The target is a NUDIX hydrolase from Paenibacillaceae, a member of an enzyme family that typically cleaves nucleoside diphosphate derivatives. The site combines a patch of beta strands with the loops around it, and the binder is a 67-residue miniprotein with three helices.

Target sequence: MKYRDINNQKYHVLARGVILSDGNLLVAHCKGMDNTFLPGGHVEFKEGMRTTLSREIKEEFGQESIVGEYIGCVEADFELPTTYHQELNHLFRVELPHIDHSINPESQENHLEFYWIRMNDMEQHNLQPYPVREVIQRYFNKEEGPFWESTFEDR

Starting binder: MTALEELIEAAEALEEFAYDAGGHPSEEVHNLLLKAQTIVDNPDEISDEYKREVARAQLDFIREMKA

The predicted pose of the binder on its target:
Amino acid sequence: MKYRDINNQKYHVLARGVILSDGNLLVAHCKGMDNTFLPGGHVEFKEGMRTTLSREIKEEFGQESIVGEYIGCVEADFELPTTYHQELNHLFRVELPHIDHSINPESQENHLEFYWIRMNDMEQHNLQPYPVREVIQRYFNKEEGPFWESTFEDR
Amino acid sequence: MTALEELIEAAEALEEFAYDAGGHPSEEVHNLLLKAQTIVDNPDEISDEYKREVARAQLDFIREMKA
Repeated sequence: MKYRDINNQKYHVLARGVILSDGNLLVAHCKGMDNTFLPGGHVEFKEGMRTTLSREIKEEFGQESIVGEYIGCVEADFELPTTYHQELNHLFRVELPHIDHSINPESQENHLEFYWIRMNDMEQHNLQPYPVREVIQRYFNKEEGPFWESTFEDR
Repeated sequence: MTALEELIEAAEALEEFAYDAGGHPSEEVHNLLLKAQTIVDNPDEISDEYKREVARAQLDFIREMKA
């Protein structure tokens, strides 16, 4: 009897929003998890990344958004007890109407909460996948992009 | 549906929940996933009642987080 293939492997493409206000970054947190992550989600077949990102943001905190410039890509992998996941995260600057970093957006999904963190605190808040932290910092510092980072070692 | 099938289905749901949230589950979620994997690796060593208990705990966790 076969439970499941121990090589259960999945590959994902994701669009992620970098939402900045006065040195603060908007992050998501899912109840039961030890990490934060950027708002956004899976790109579906027949849906472009910018459309994915605006749809996910509307689903997550009920707001229309302006998906702006492409920042870069973060390749990441994760191992869970029964599956291995590999993903490409495509990061876009996202603007929200009437942005105010003193007020956390109200989540439209009960398992999610959204809050502002200072850019210097990305590691403290365990923002994942971790290479997004360097990409976001370089973008904020106005370094020339687009950026590429990965959890894979190229040593 | 068999107890093993229920357990596998529940474990798949919890892993998808954890992956969608960034793949860094809390100790509680991680232990639930490990417990399910341990049972699935040796299903005949575990009663059907206990398999269903674990499956229920996994689904209840997701439900509580989404409540």

Every structure and binding outcome here is computed, and none has been measured in the lab. Each variant makes one edit to the working design, meaning the best binder sequence so far.

## Variant 1: H30I

H30I, in the second helix, leaves predicted binding about the same and is not kept. Binder His30 rests against target Pro81, whereas isoleucine finds no lasting partner. Elsewhere, binder Gln37 loses target Thr82, while binder Glu12 gains a salt bridge to target Arg4 and binder Phe17 reaches target Met33. These shifts may cancel out.

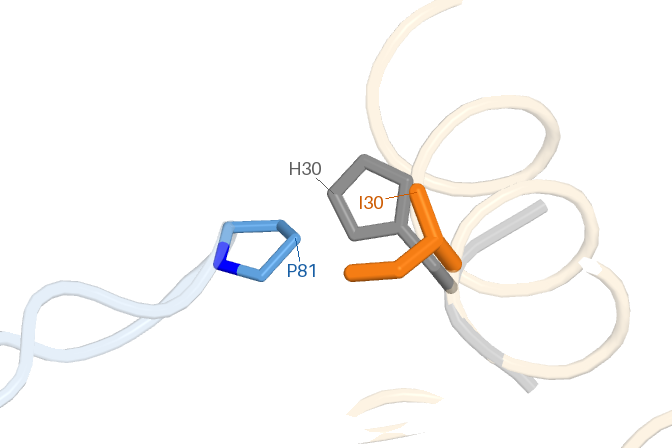
H30I beside target Pro81, with the old side chain in gray, the new one in orange and the target in blue. Dashes in these pictures mark polar contacts in a single prediction; the text counts only contacts that most of the models share.

## Variant 2: V29Q

With V29Q, the binder is predicted to bind more weakly. Its Val29, in the second helix, lies against target Gly32, and the glutamine variant cannot be placed reliably on the target. A compact nonpolar group probably suits this close approach better than a longer, polar one.

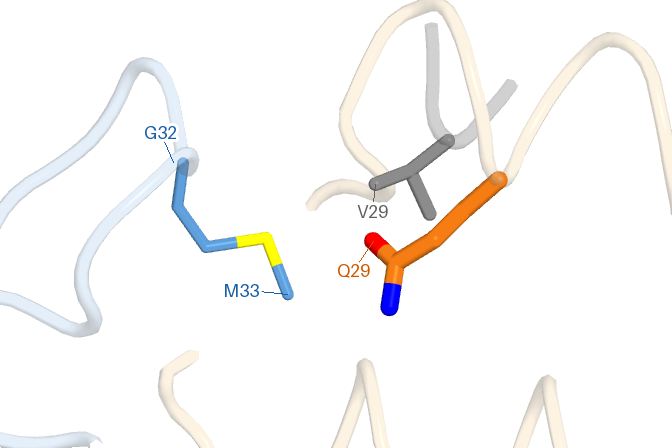
V29Q with target Gly32 and Met33.

## Variant 3: S26Y

The predicted effect of S26Y is negative. Binder Ser26, in the loop after the first helix, hydrogen-bonds to the backbone of target Gly32 through both its own backbone and its hydroxyl. With tyrosine, the binding arrangement becomes uncertain. The ring likely crowds the loop and holds its hydroxyl too far out to replace serine's.

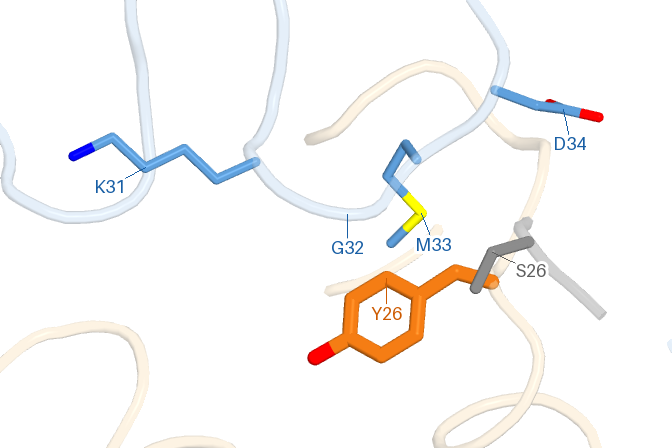
S26Y beside the target stretch from Lys31 to Asp34.

## Variant 4: E12R

E12R makes little difference to predicted binding, so glutamate stays. Neither side chain holds a consistent target contact from this first-helix position, which may be why reversing the charge is tolerated.

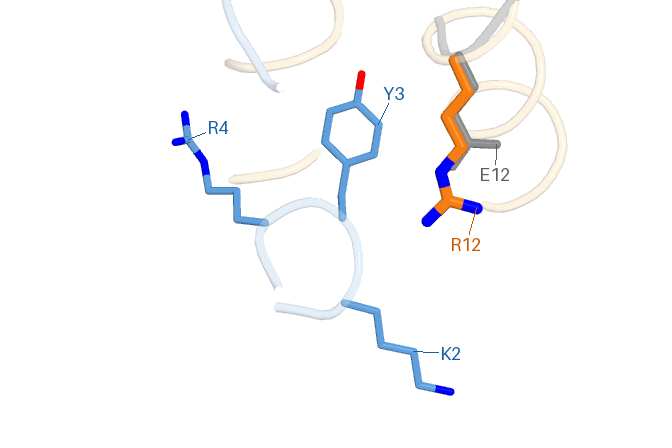
E12R with target Lys2, Tyr3 and Arg4.

## Variant 5: A21L

The A21L variant is predicted to bind more weakly. Late in the first helix, binder Ala21 tucks its methyl against target Cys30 and Met33, while its backbone hydrogen-bonds to target Asn35. Leucine yields no dependable model of the complex, suggesting that there is too little room for it.

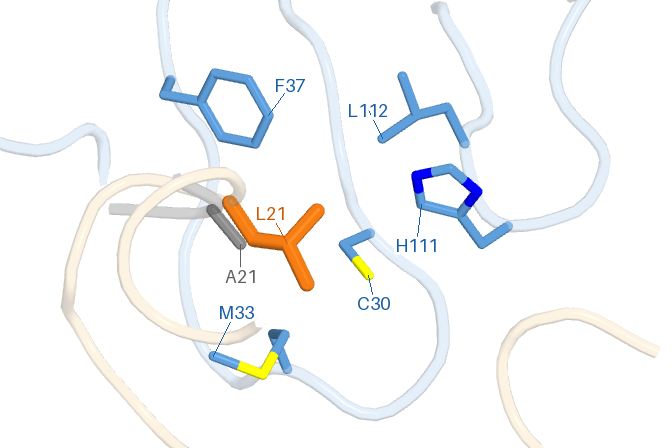
A21L among target Cys30, Met33, Phe37, His111 and Leu112.

## Variant 6: E15D

E15D has a large positive predicted effect and enters the working design. In the first helix, binder Glu15 lies against target Leu80, Thr82 and Thr83, hydrogen-bonding to the threonines' side chains and backbones. Aspartate gives up the backbone bonds and some packing, keeps the side-chain bonds and adds a hydrogen bond to target His85.

The second helix also gains contacts: binder Leu33 meets target Leu80 and Thr82, and binder Gln37 meets target Pro81. Aspartate carries the same charge on a side chain one carbon shorter, so it plausibly satisfies this polar cluster while letting the helices settle closer.

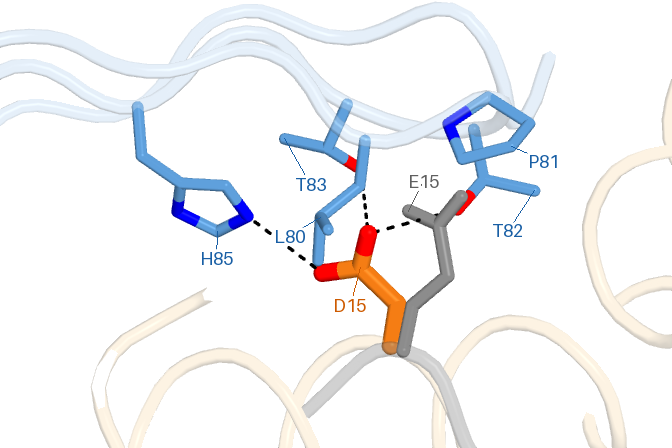
E15D with target Leu80, Pro81, Thr82, Thr83 and His85.

## Variant 7: E5D

Predicted binding is essentially unchanged by E5D, which is set aside. Binder position 5, early in the first helix, has no persistent target partner with either acid, so side-chain length appears to matter little.

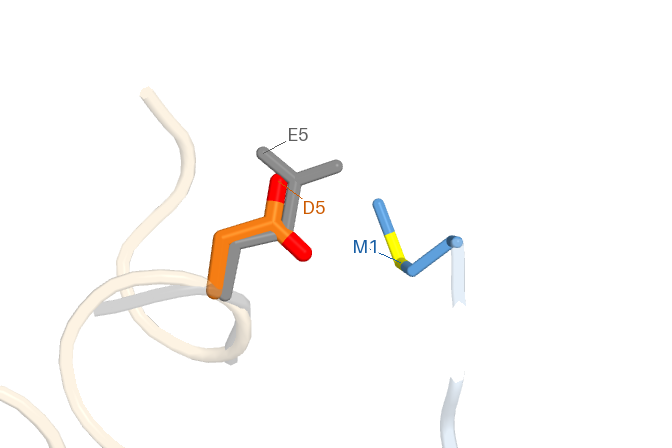
E5D with target Met1.

## Variant 8: E5R

E5R is also neutral in the prediction, and the binder keeps Glu5. Arginine offers longer reach and the opposite charge, yet it engages the target no more steadily than glutamate does.

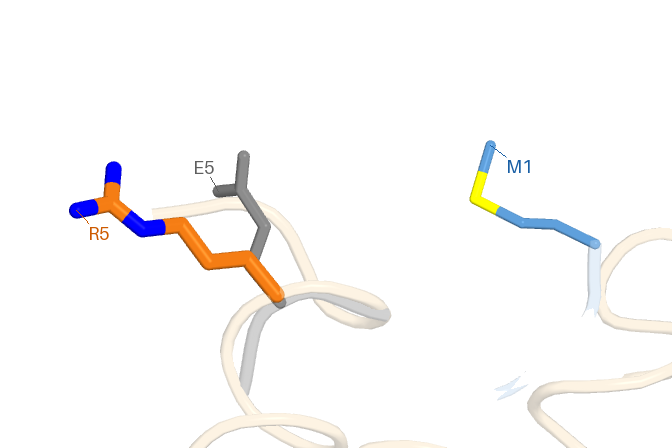
E5R with target Met1.

## Variant 9: M65A

With M65A, the design is predicted to bind more tightly, and the edit is carried forward. Near the end of the third helix, binder Met65 leans on target Lys31. Alanine keeps that contact and adds a hydrogen bond from its backbone to the same lysine.

The backbone of binder Ala67 now bonds to target Asn110, binder Ala21 touches target Phe37, and binder Phe61 recovers its starting contact with target Gly32. Trimming the side chain may let the helix end sit closer to these loops.

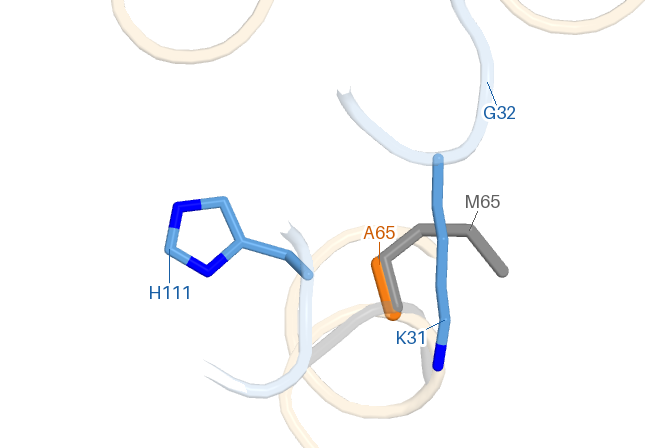
M65A with target Lys31, Gly32 and His111.

## Variant 10: A21G

The predicted effect of A21G is positive, so it joins the working design. Binder position 21 loses its packing against target Cys30, Met33 and Phe37 but retains its backbone hydrogen bond to target Asn35. Binder His24 regains its starting contact with target Phe78.

Together with the leucine result, this suggests a cramped spot where even a methyl costs more than it contributes. Glycine's flexibility may also help the helix turn into the following loop.

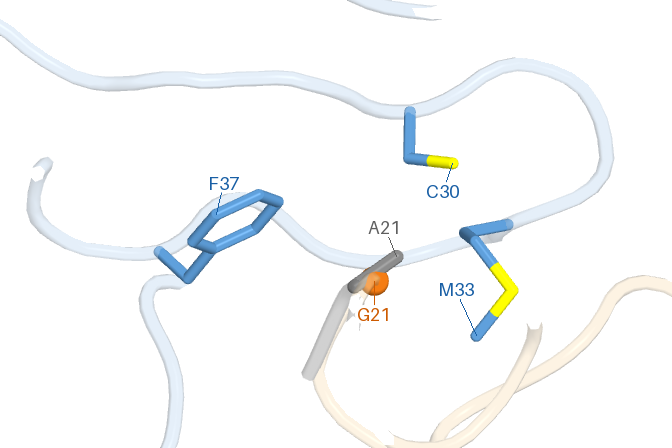
A21G with target Cys30, Met33 and Phe37.

## Variant 11: E12R

On the updated working design, E12R again leaves predicted binding level and is dropped. Binder Glu12 now rests against target Arg4, while arginine lies against target Ile6 instead. The exchange appears to be an even one.

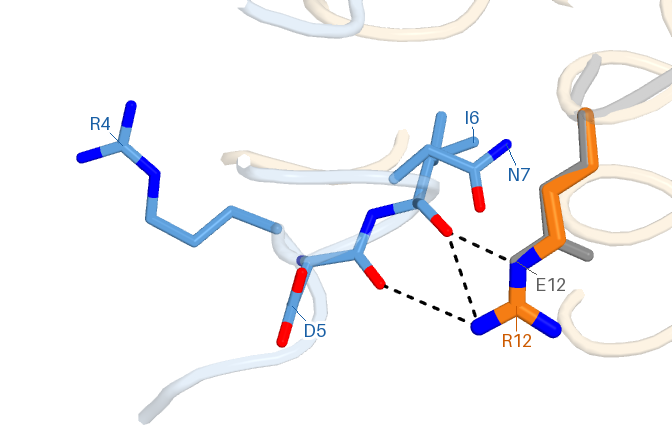
E12R with target Arg4, Asp5, Ile6 and Asn7.

## Variant 12: A65G

After A65G, the binder is predicted to bind more weakly, so alanine stays. Binder Ala65 sits against target Lys31, and its backbone hydrogen-bonds to that residue and to target His111. Glycine only grazes target Lys31, Asn110 and His111. It probably loosens the helix end, whereas alanine supports the helix without methionine's bulk.

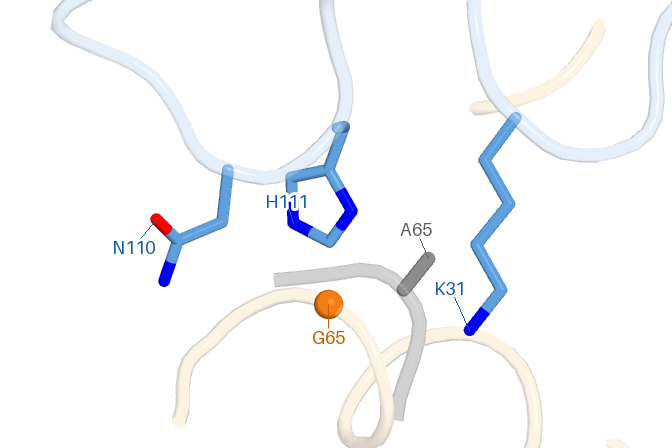
A65G with target Lys31, Asn110 and His111.

## Variant 13: F17L

F17L has a negative predicted effect and is not adopted. In the first helix, binder Phe17 touches target Cys30 and His111, but so does leucine, so the contacts alone do not explain the result. A flat aromatic ring may fit the sulfur and imidazole better than a branched side chain.

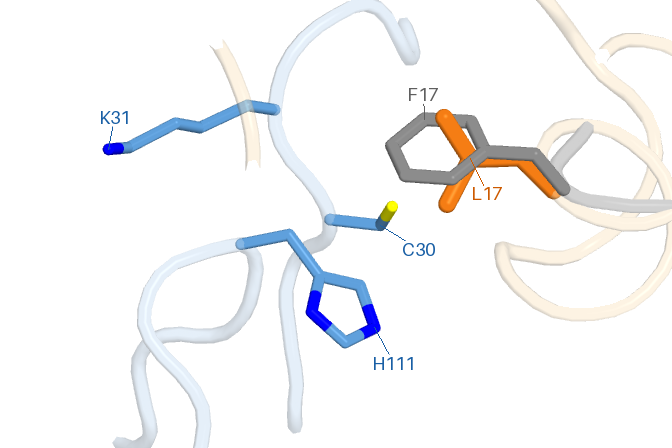
F17L with target Cys30, Lys31 and His111.

## Variant 14: V40E

V40E brings no appreciable change in predicted binding, and valine remains. From the second helix, binder Val40 just brushes target Met1, and glutamate just brushes target Arg4. The opposite charges seem to meet too loosely to help.

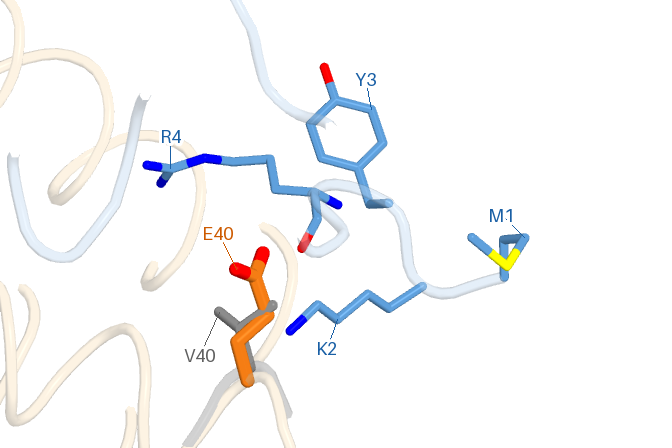
V40E with target Met1, Lys2, Tyr3 and Arg4.

## Variant 15: H24Q

The H24Q variant is predicted to bind about as tightly as the working design, which keeps histidine. At this binder loop position, both residues make backbone hydrogen bonds to target Asp34 and Asn35 and lie against target Asn35 and Gln128. Glutamine trades contact with target Phe78 for a hydrogen bond to target Asn126. The preserved backbone bonds may explain the tolerance.

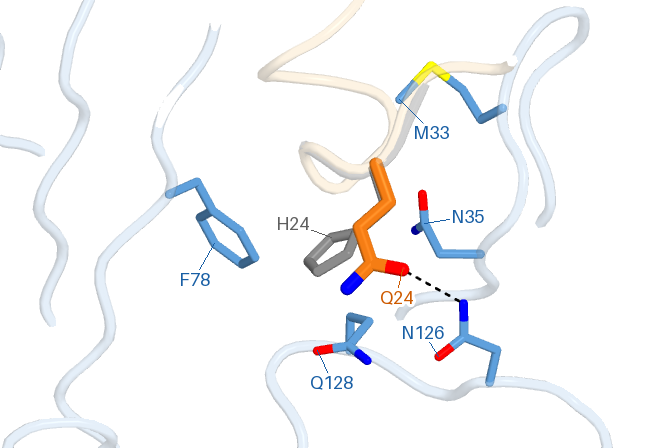
H24Q among target Met33, Asn35, Phe78, Asn126 and Gln128.

## Variant 16: K66Y

For K66Y, the predicted effect is neutral, and lysine is retained. At the end of the binder's third helix, either residue touches target His111 and bonds through its backbone to target Asn110, so the ring seems to add little. Elsewhere, binder Leu4 picks up target Tyr3 and binder His24 loses target Phe78.

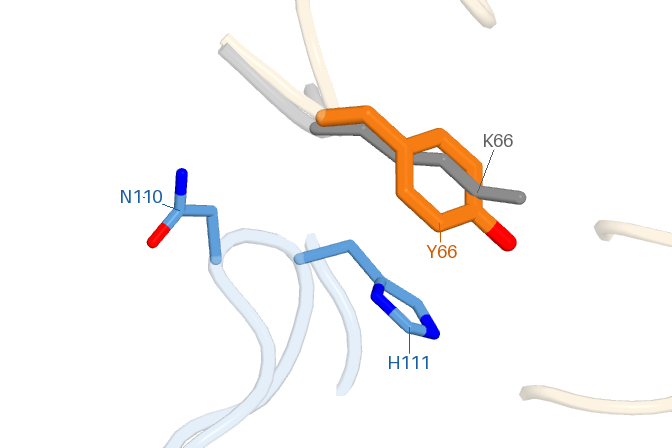
K66Y with target Asn110 and His111.

## What the predictions favor

The best design combines E15D, M65A and A21G, and is predicted to bind far more tightly than the start.

Final binder: MTALEELIEAAEALDEFAYDGGGHPSEEVHNLLLKAQTIVDNPDEISDEYKREVARAQLDFIREAKA

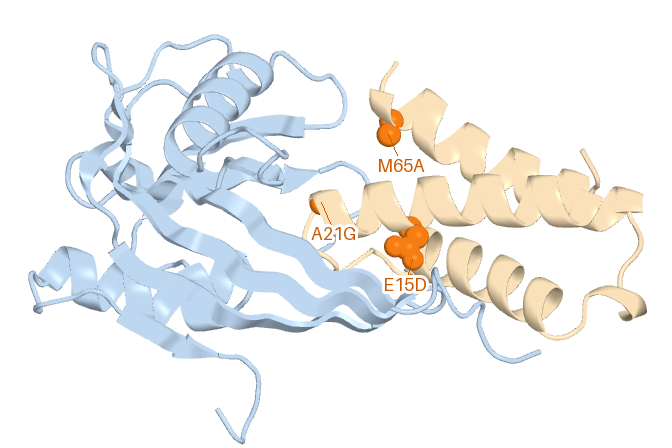
The final complex, with the target in pale blue, the binder in pale orange and the edits E15D, A21G and M65A marked by orange spheres.

The predictions favor short residues where the binder comes close to this target. At binder position 15, that means aspartate, hydrogen-bonded to target Thr82, Thr83 and His85. Glycine does best at binder position 21, beside the target loop that carries Met33. At binder position 65, alanine beats both methionine and glycine, so trimming has a limit.

They also favor keeping the binder's aromatic Phe17 against target Cys30 and His111, and its small, polar Ser26 and compact Val29 against target Gly32. Binder position 24 bonds through its backbone and accepts histidine or glutamine. In the model, binder Tyr19 lies on the strands and hydrogen-bonds to target Glu87, and binder Leu33 covers the target stretch from Leu80 to Thr82, though no variant tests either.

Within the binder, the predictions argue against bulky replacements at 21, 26 and 29, leucine at 17 and glycine at 65. The charge changes tried at the peripheral positions 5, 12 and 40 offer little, so a close fit against the target's loops looks like the better priority.